A phenylalanine on a loop, with an isoleucine beside it and lysines just beyond, was the most distinctive residue of the site examined here. It belonged to a T9SS type A sorting domain-containing protein from Dinghuibacter.

Target sequence: MAPHRLYAQTSPLPNPDESEKVVKVYPVPAVTFVNFEFQKDYDKSNSLVIYNFIGKKVYETVSMPAKLTLNVSDYYRGLYIYQVRNKTGEIIDSGKFLVTK

The starting design, a helical minibinder of 76 residues: SEEELVRAIAERMLAIIRKEIDEDEWDRLVDEQQEEQDEMEDEYEDMSDEEFIRIMLKGSREFYRKLWRMIEERRQ

Predicted structure:
Amino acid sequence: MAPHRLYAQTSPLPNPDESEKVVKVYPVPAVTFVNFEFQKDYDKSNSLVIYNFIGKKVYETVSMPAKLTLNVSDYYRGLYIYQVRNKTGEIIDSGKFLVTK
Amino acid sequence: SEEELVRAIAERMLAIIRKEIDEDEWDRLVDEQQEEQDEMEDEYEDMSDEEFIRIMLKGSREFYRKLWRMIEERRQ
């Protein structure tokens, strides 16, 4: 399978790949906890990184469980970006979630 | 959508920044930006979540625009 390239575009991604989500993130918005639950193809070597809206890394693990529950009660309200990577460092899922109070 | 655009820009800009700015410098710049926004937080305390997020996203876009200019100047 040929690699995908998402580069050199200044426009939004108008049509994401169909059903490429590997993790379900809930609840959205999150108040106290947010869950990252693998839907398929779980591998214990997968990592998770979360950034806040400025780009500050607020969470990182190199071996996430099949269902990860994070306490976000101390997170500032706002948007957060998550990236799930495989053992070779390739992003296999990414997205956003909202923390509210 | 606006959230998809922000995500794509953040992912691309983070990759570029990590090549041009070491982690200690990045942490300092981000912490300084966070402190500036925290100083305004009392003013925003009663603001709705939607309005607060809009203002914070605007600040983040301006921060990344300034960083991009700094990186471009270093490349000369």
């Amino acid at each position: 399978m040929a690699p995908h390239r998402l580069y050199a575009q200044t426009s939004p991604l108008p049509n994401p790949d169909e059903s490429e989500k590997v993790v379900k993130v809930y609840p959205v918005p999150a108040v106290t906890f947010v869950n990252f639950e693998f839907q398929k193809d779980y591998d214990k070597s997968n990592s998770l990184v979360i950034y806040n809206f400025i780009g500050k890394k607020v969470y990182e693990t190199v071996s996430m469980p099949a269902k990860l529950t994070l306490n976000v009660s101390d997170y500032y309200r706002g948007l957060y970006i998550y990236q799930v990577r495989n053992k070779t460092g390739e992003i296999i899922d990414s997205g956003k979630f909202l923390v509210t109070k | 959508s606006e959230e998809e655009l922000v995500r794509a820009i953040a992912e691309r800009m983070l990759a570029i920044i990590r090549k041009e700015i070491d982690e200690d410098e990045w942490d300092r710049l981000v912490d300084e930006q966070q402190e500036e926004q925290d100083e305004m937080e009392d003013e925003y305390e009663d603001m709705s979540d939607e309005e607060f997020i809009r203002i914070m996203l605007k600040g983040s876009r301006e921060f990344y625009r300034k960083l991009w200019r700094m990186i471009e100047e270093r490349r000369q």

All structures were computed, as was every verdict on whether binding rose, fell or held; nothing was measured. Each candidate was made from, and compared with, the current lead, meaning the best design up to that point.

## Candidate 1

With E to D at position 45 and M to Q at position 56, the binder was predicted to bind far more avidly, and became the current lead. The starting design could not be placed reliably on the target. Now Q56, in helix 3, lay against target F53 and G78 and hydrogen-bonded to the backbone of target R77 and L79, while D45 only grazed R77. Glutamine's amide can anchor to a backbone as methionine cannot, a plausible explanation, although neither mutation was tested alone.

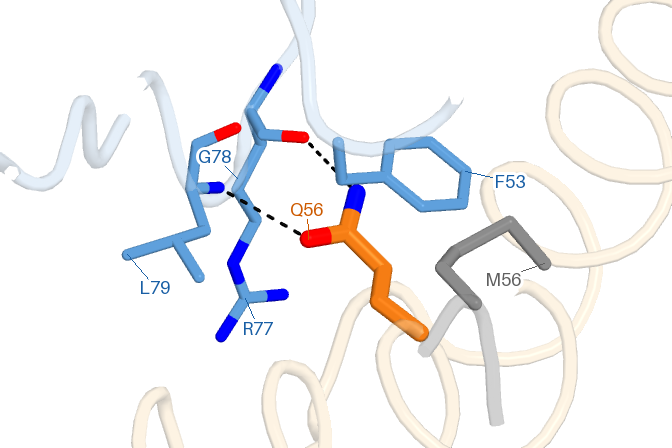
M to Q at position 56, with the old side chain gray, the new one orange, and target F53, R77, G78 and L79 blue. Only one of the repeated predictions is pictured each time, with dashes for its possible hydrogen bonds; the description keeps to bonds found in a majority of the models.

## Candidate 2

Predicted affinity following A to T at position 10 was roughly maintained, and the current lead stayed. Alanine had made no lasting contact from helix 1, and threonine merely brushed target I81 and Q83. The binder shifted, its V6 meeting I81 and its E2 replacing E3 in a salt bridge to target K96, apparently an even trade.

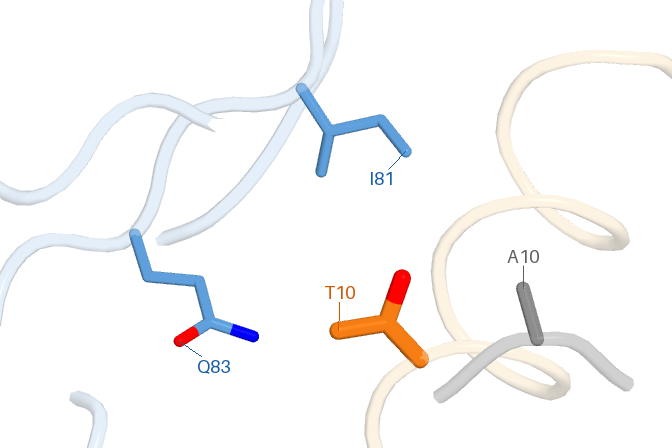
A to T at position 10 near target I81 and Q83, with the old binder overlaid on the new pose.

## Candidate 3

Following Q to V at position 37 and G to I at position 59, the modelled complex was more stable, and both were kept. V37 rested on target F53 as glutamine had, and I59 reached the same ring, where glycine had offered nothing steady. Binder Y44 also gained a backbone hydrogen bond to target R77. The pair probably gave the aromatic ring a more hydrophobic surround, and replacing glycine may have steadied helix 3.

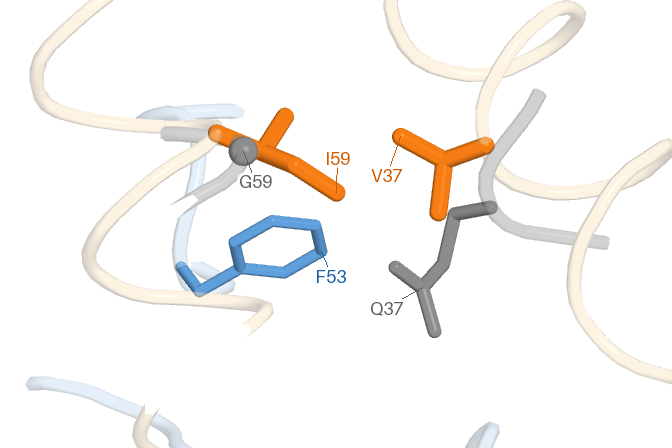
Q to V at position 37 and G to I at position 59, with target F53.

## Candidate 4

What E to R at position 3 and S to P at position 60 produced was far weaker predicted binding, and both were discarded. E3 had leaned on target K96, while S60 had touched target F53 and hydrogen-bonded to its backbone. Afterwards, no reliable binding arrangement emerged. Proline lacks serine's hydroxyl and disrupts helices, and arginine could repel K96, so either might have contributed.

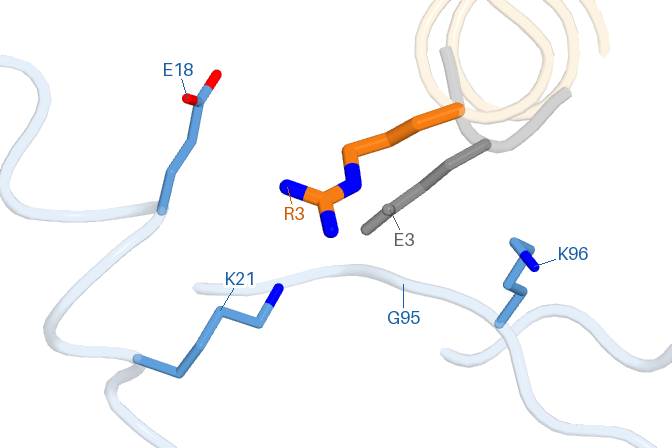
E to R at position 3, with the variant overlaid on the earlier pose beside target E18, K21, G95 and K96.

## Candidate 5

Computed affinity following E to A at position 3 and M to I at position 13 turned out essentially unchanged, so neither was adopted. A3 only skimmed target K96, where glutamate had packed, and position 13 had no consistent partner before or after. The binder moved and its E41 left target Y76, without evident net cost.

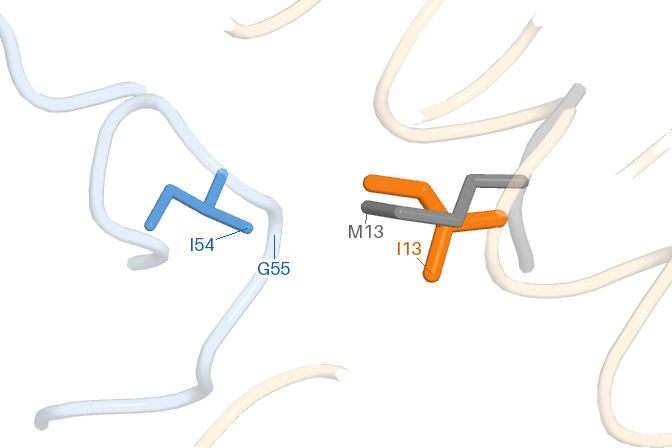
M to I at position 13, with target I54 and G55.

## Candidate 6

The variant with R to Q at position 18, D to Q at position 38 and S to V at position 60 looked, in the prediction, like a worse binder than the current lead and was dropped. Position 18 remained disengaged, and position 38 stayed against target Y76. V60 still touched target F53 but could not form serine's hydrogen bond to its backbone. Binder I59, E41 and Y44 also lost contacts, though Q34 and I53 gained others. As with proline, the missing hydroxyl was a reasonable but unproven suspect.

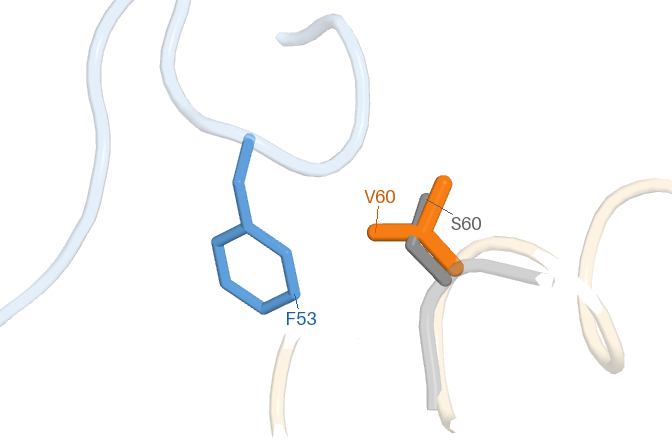
S to V at position 60 beside target F53, with the old binder overlaid on the new pose.

## Candidate 7

With E to A at position 3 and W to A at position 26, the binder was expected to bind much as before, and the current lead stood. Position 3 let go of target K96, position 26 let go of target G55, and the pose changed. Despite its bulk, the tryptophan seemed dispensable at this stage.

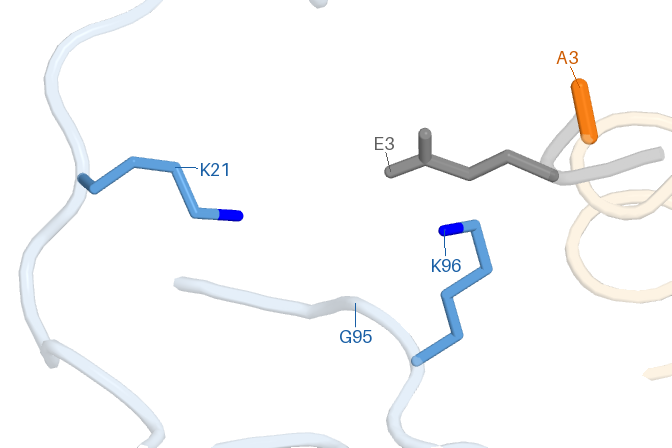
E to A at position 3, with target K21, G95 and K96.

## Candidate 8

Modelled affinity following I to M at position 17 held about level, and the mutation was not kept. Neither side chain engaged the target consistently, so this hydrophobic exchange presumably had little to alter.

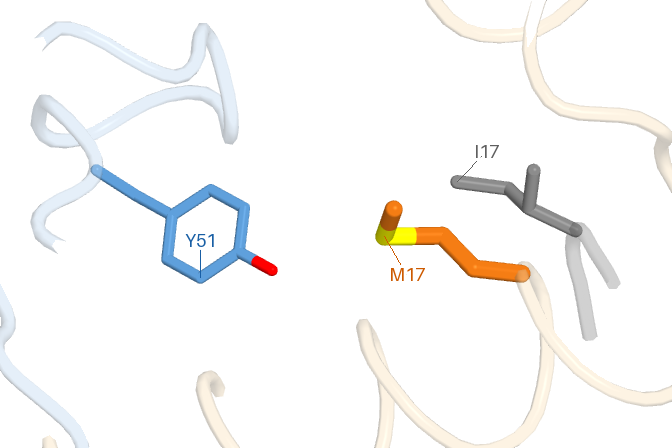
I to M at position 17, with target Y51.

## Candidate 9

Following R to A at position 7, the complex was predicted to be more stable, making this the current lead. Arginine had pressed on target S94 with its positive charge near target K21. Alanine instead sat against target K96, and the binder shifted so that its E11 met target S94 and G95, hydrogen-bonding to the latter's backbone. Removing bulk and charge repulsion probably let helix 1 settle against this strand.

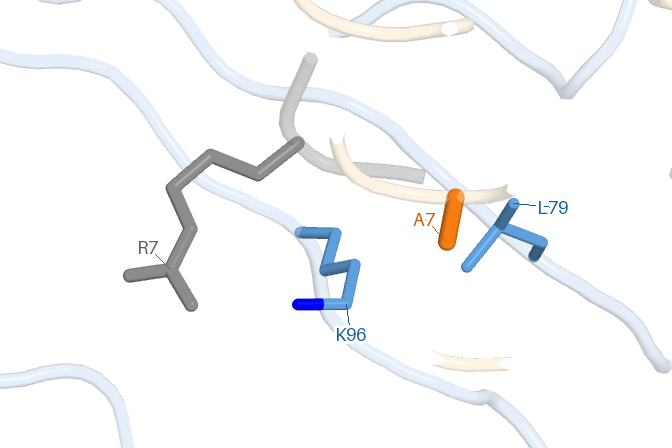
R to A at position 7 near target L79 and K96, with the old binder overlaid on the new pose.

## Candidate 10

A to Q at position 7 and Y to L at position 64 produced far weaker computed binding and were rejected. Y64 had rested on target I54 and hydrogen-bonded to the backbone of target F53 and G55; leucine, shorter and without a hydroxyl, kept none of this. Position 7 traded packing on target K96 for a hydrogen bond to target S94, while binder E11 lost its hold on S94 and G95 as the pose moved. Either the lost tyrosine or the rearranged helix 1 could have been responsible.

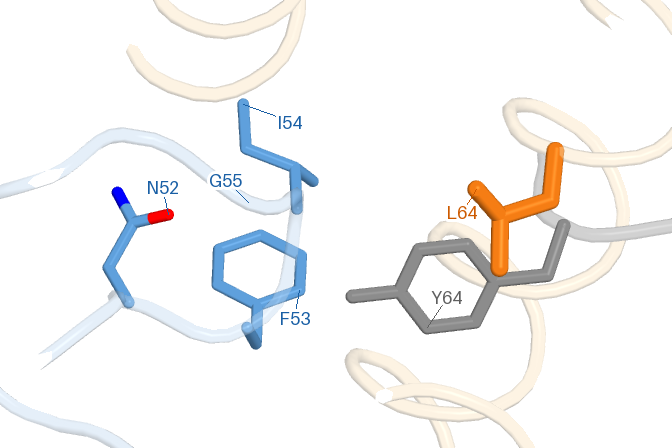
Y to L at position 64, with target N52, F53, I54 and G55.

## Candidate 11

Predicted affinity following E to A at position 3 alone turned out about the same, leaving the current lead in place. Neither residue held a lasting contact, and a new backbone hydrogen bond from binder S48 to target R77 brought no clear benefit.

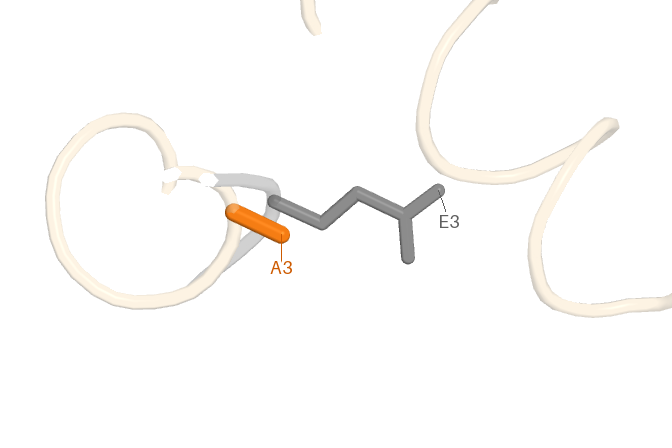
E to A at position 3, with no target residue near enough to draw.

## Candidate 12

The variant with R to K at position 18 and E to K at position 23 looked like a far worse binder in the model and was set aside. R18 had only grazed target Y51, whereas E23 had formed a salt bridge with target K57; neither lysine found a steady partner. The binder shifted, and its A7 and E11 lost contacts. Reversing the charge opposite K57 was the likelier cause, though it was not isolated.

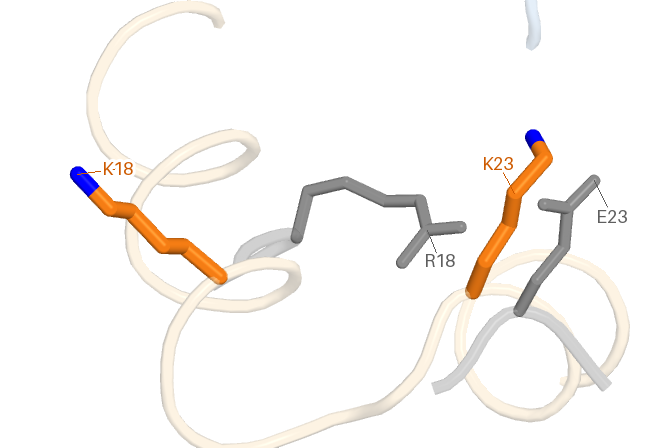
E to K at position 23 and R to K at position 18, with the old binder overlaid on the new pose and no target residue near enough to draw.

## Candidate 13

With L to K at position 57, the binder was predicted to bind far less avidly, so leucine stayed. Lysine still lay against target L79, but the pose changed, parting binder A7 from target K96 and binder E11 from target G95. A charge beside the hydrophobic L79, on an already basic surface, probably unsettled the interface.

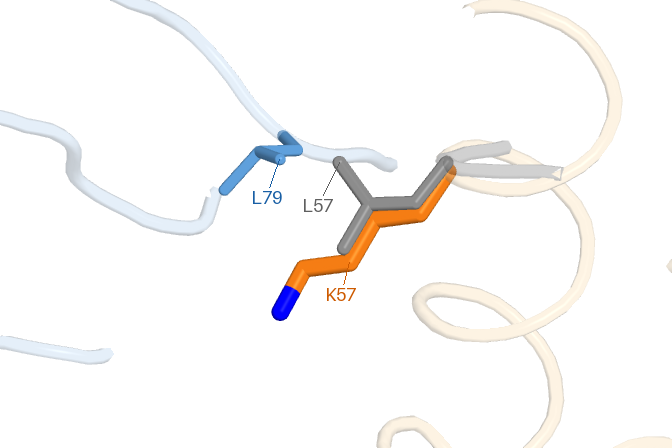
L to K at position 57 beside target L79, with the old binder overlaid on the new pose.

## Candidate 14

Following M to L at position 47, F to L at position 52 and I to L at position 53, predicted affinity increased, and all three were carried forward. L47 retained the backbone hydrogen bond to target R77. Position 52 kept target R77 but lost G78, while position 53 kept target L79 but lost G78 and L98. Binder S48 gained a backbone hydrogen bond to R77, and binder L57 left L79. These contacts did not readily explain the gain.

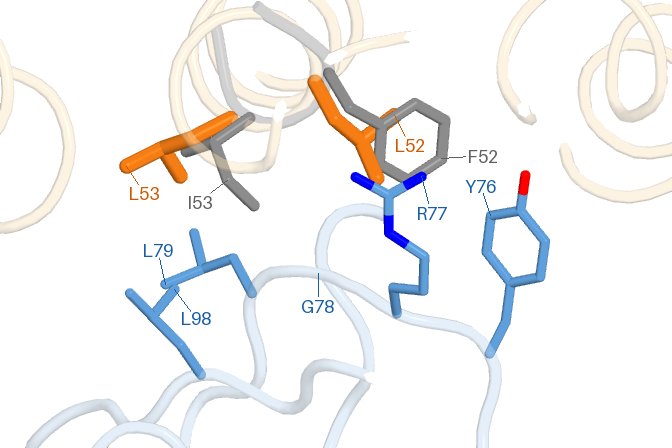
I to L at position 53 and F to L at position 52, with target Y76, R77, G78, L79 and L98.

## Candidate 15

Following A to V at position 7 and E to V at position 41, the computed complex was less stable, and neither was retained. V7 touched target L79 as well as K96, and V41 stayed on target Y76. Binder S48 lost its bond to target R77, while a hydrogen bond from binder Y64 moved from the backbone of target G55 to that of I54. Added bulk at position 7 or lost negative charge near a basic loop might have hurt.

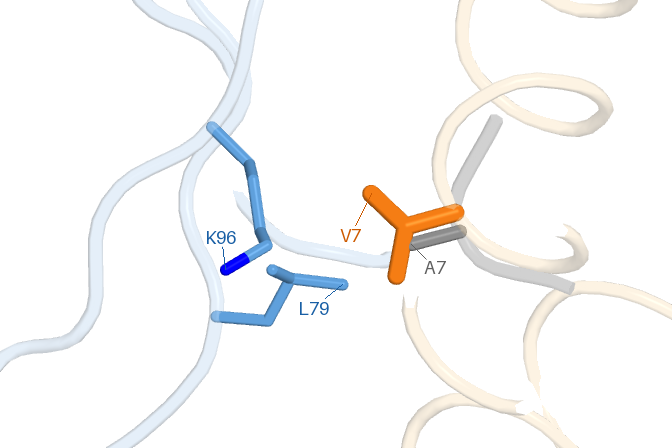
A to V at position 7 near target L79 and K96, with the old binder overlaid on the new pose.

## Candidate 16

What E to A at position 3 and I to M at position 17 produced was practically unaltered predicted binding, and the current lead remained. Position 3 went from no steady contact to brushing target L79 and K96, while position 17 stayed disengaged. Binder E11 lost its bonds to target S94 and G95, but binder V6 met target F53 and L79, and binder A10 met target I81, perhaps in compensation.

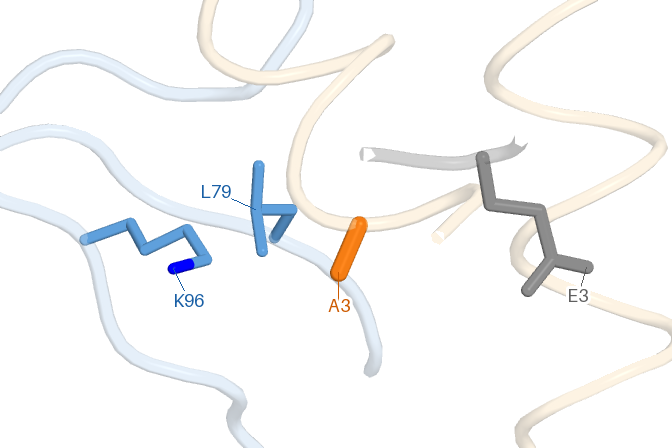
E to A at position 3 near target L79 and K96, with the old binder overlaid on the new pose.

## The resulting design

Candidate 14 was the best overall, carrying its own mutations and those of candidates 1, 3 and 9. Its interface was modelled with confidence, and its predicted binding was far better than the starting design's.

Final sequence: SEEELVAAIAERMLAIIRKEIDEDEWDRLVDEQQEEVDEMEDEYDDLSDEELLRIQLKISREFYRKLWRMIEERRQ

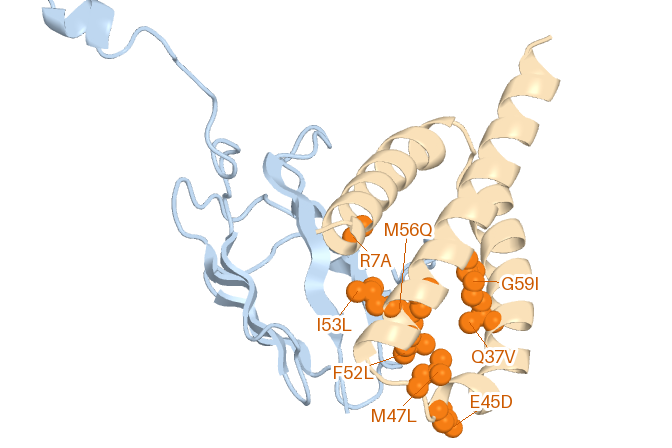
The whole final complex, with the target pale blue, the binder pale orange and side chains that differ from the start as orange spheres.

The predictions favored a binder that surrounded target F53 and I54 with hydrophobic side chains, here V37, I59 and F63, while polar groups reached the target's backbone: an amide at position 56, a small hydroxyl at 60 and a tyrosine at 64. Leucines at binder positions 47, 52 and 53, taken together, suited the stretch from target R77 to L79. Acidic E23, D31 and D49 paired with target K57, K56 and R77 respectively, and a small, neutral alanine fared best at position 7.

The predictions disfavored positive charge at binder positions 7 and 57. Less certainly, because the mutations came in groups, they also argued against lysine at 23, larger neutral residues at 7, valine at 41, and giving up the hydroxyls at 60 and 64, especially for a proline within helix 3.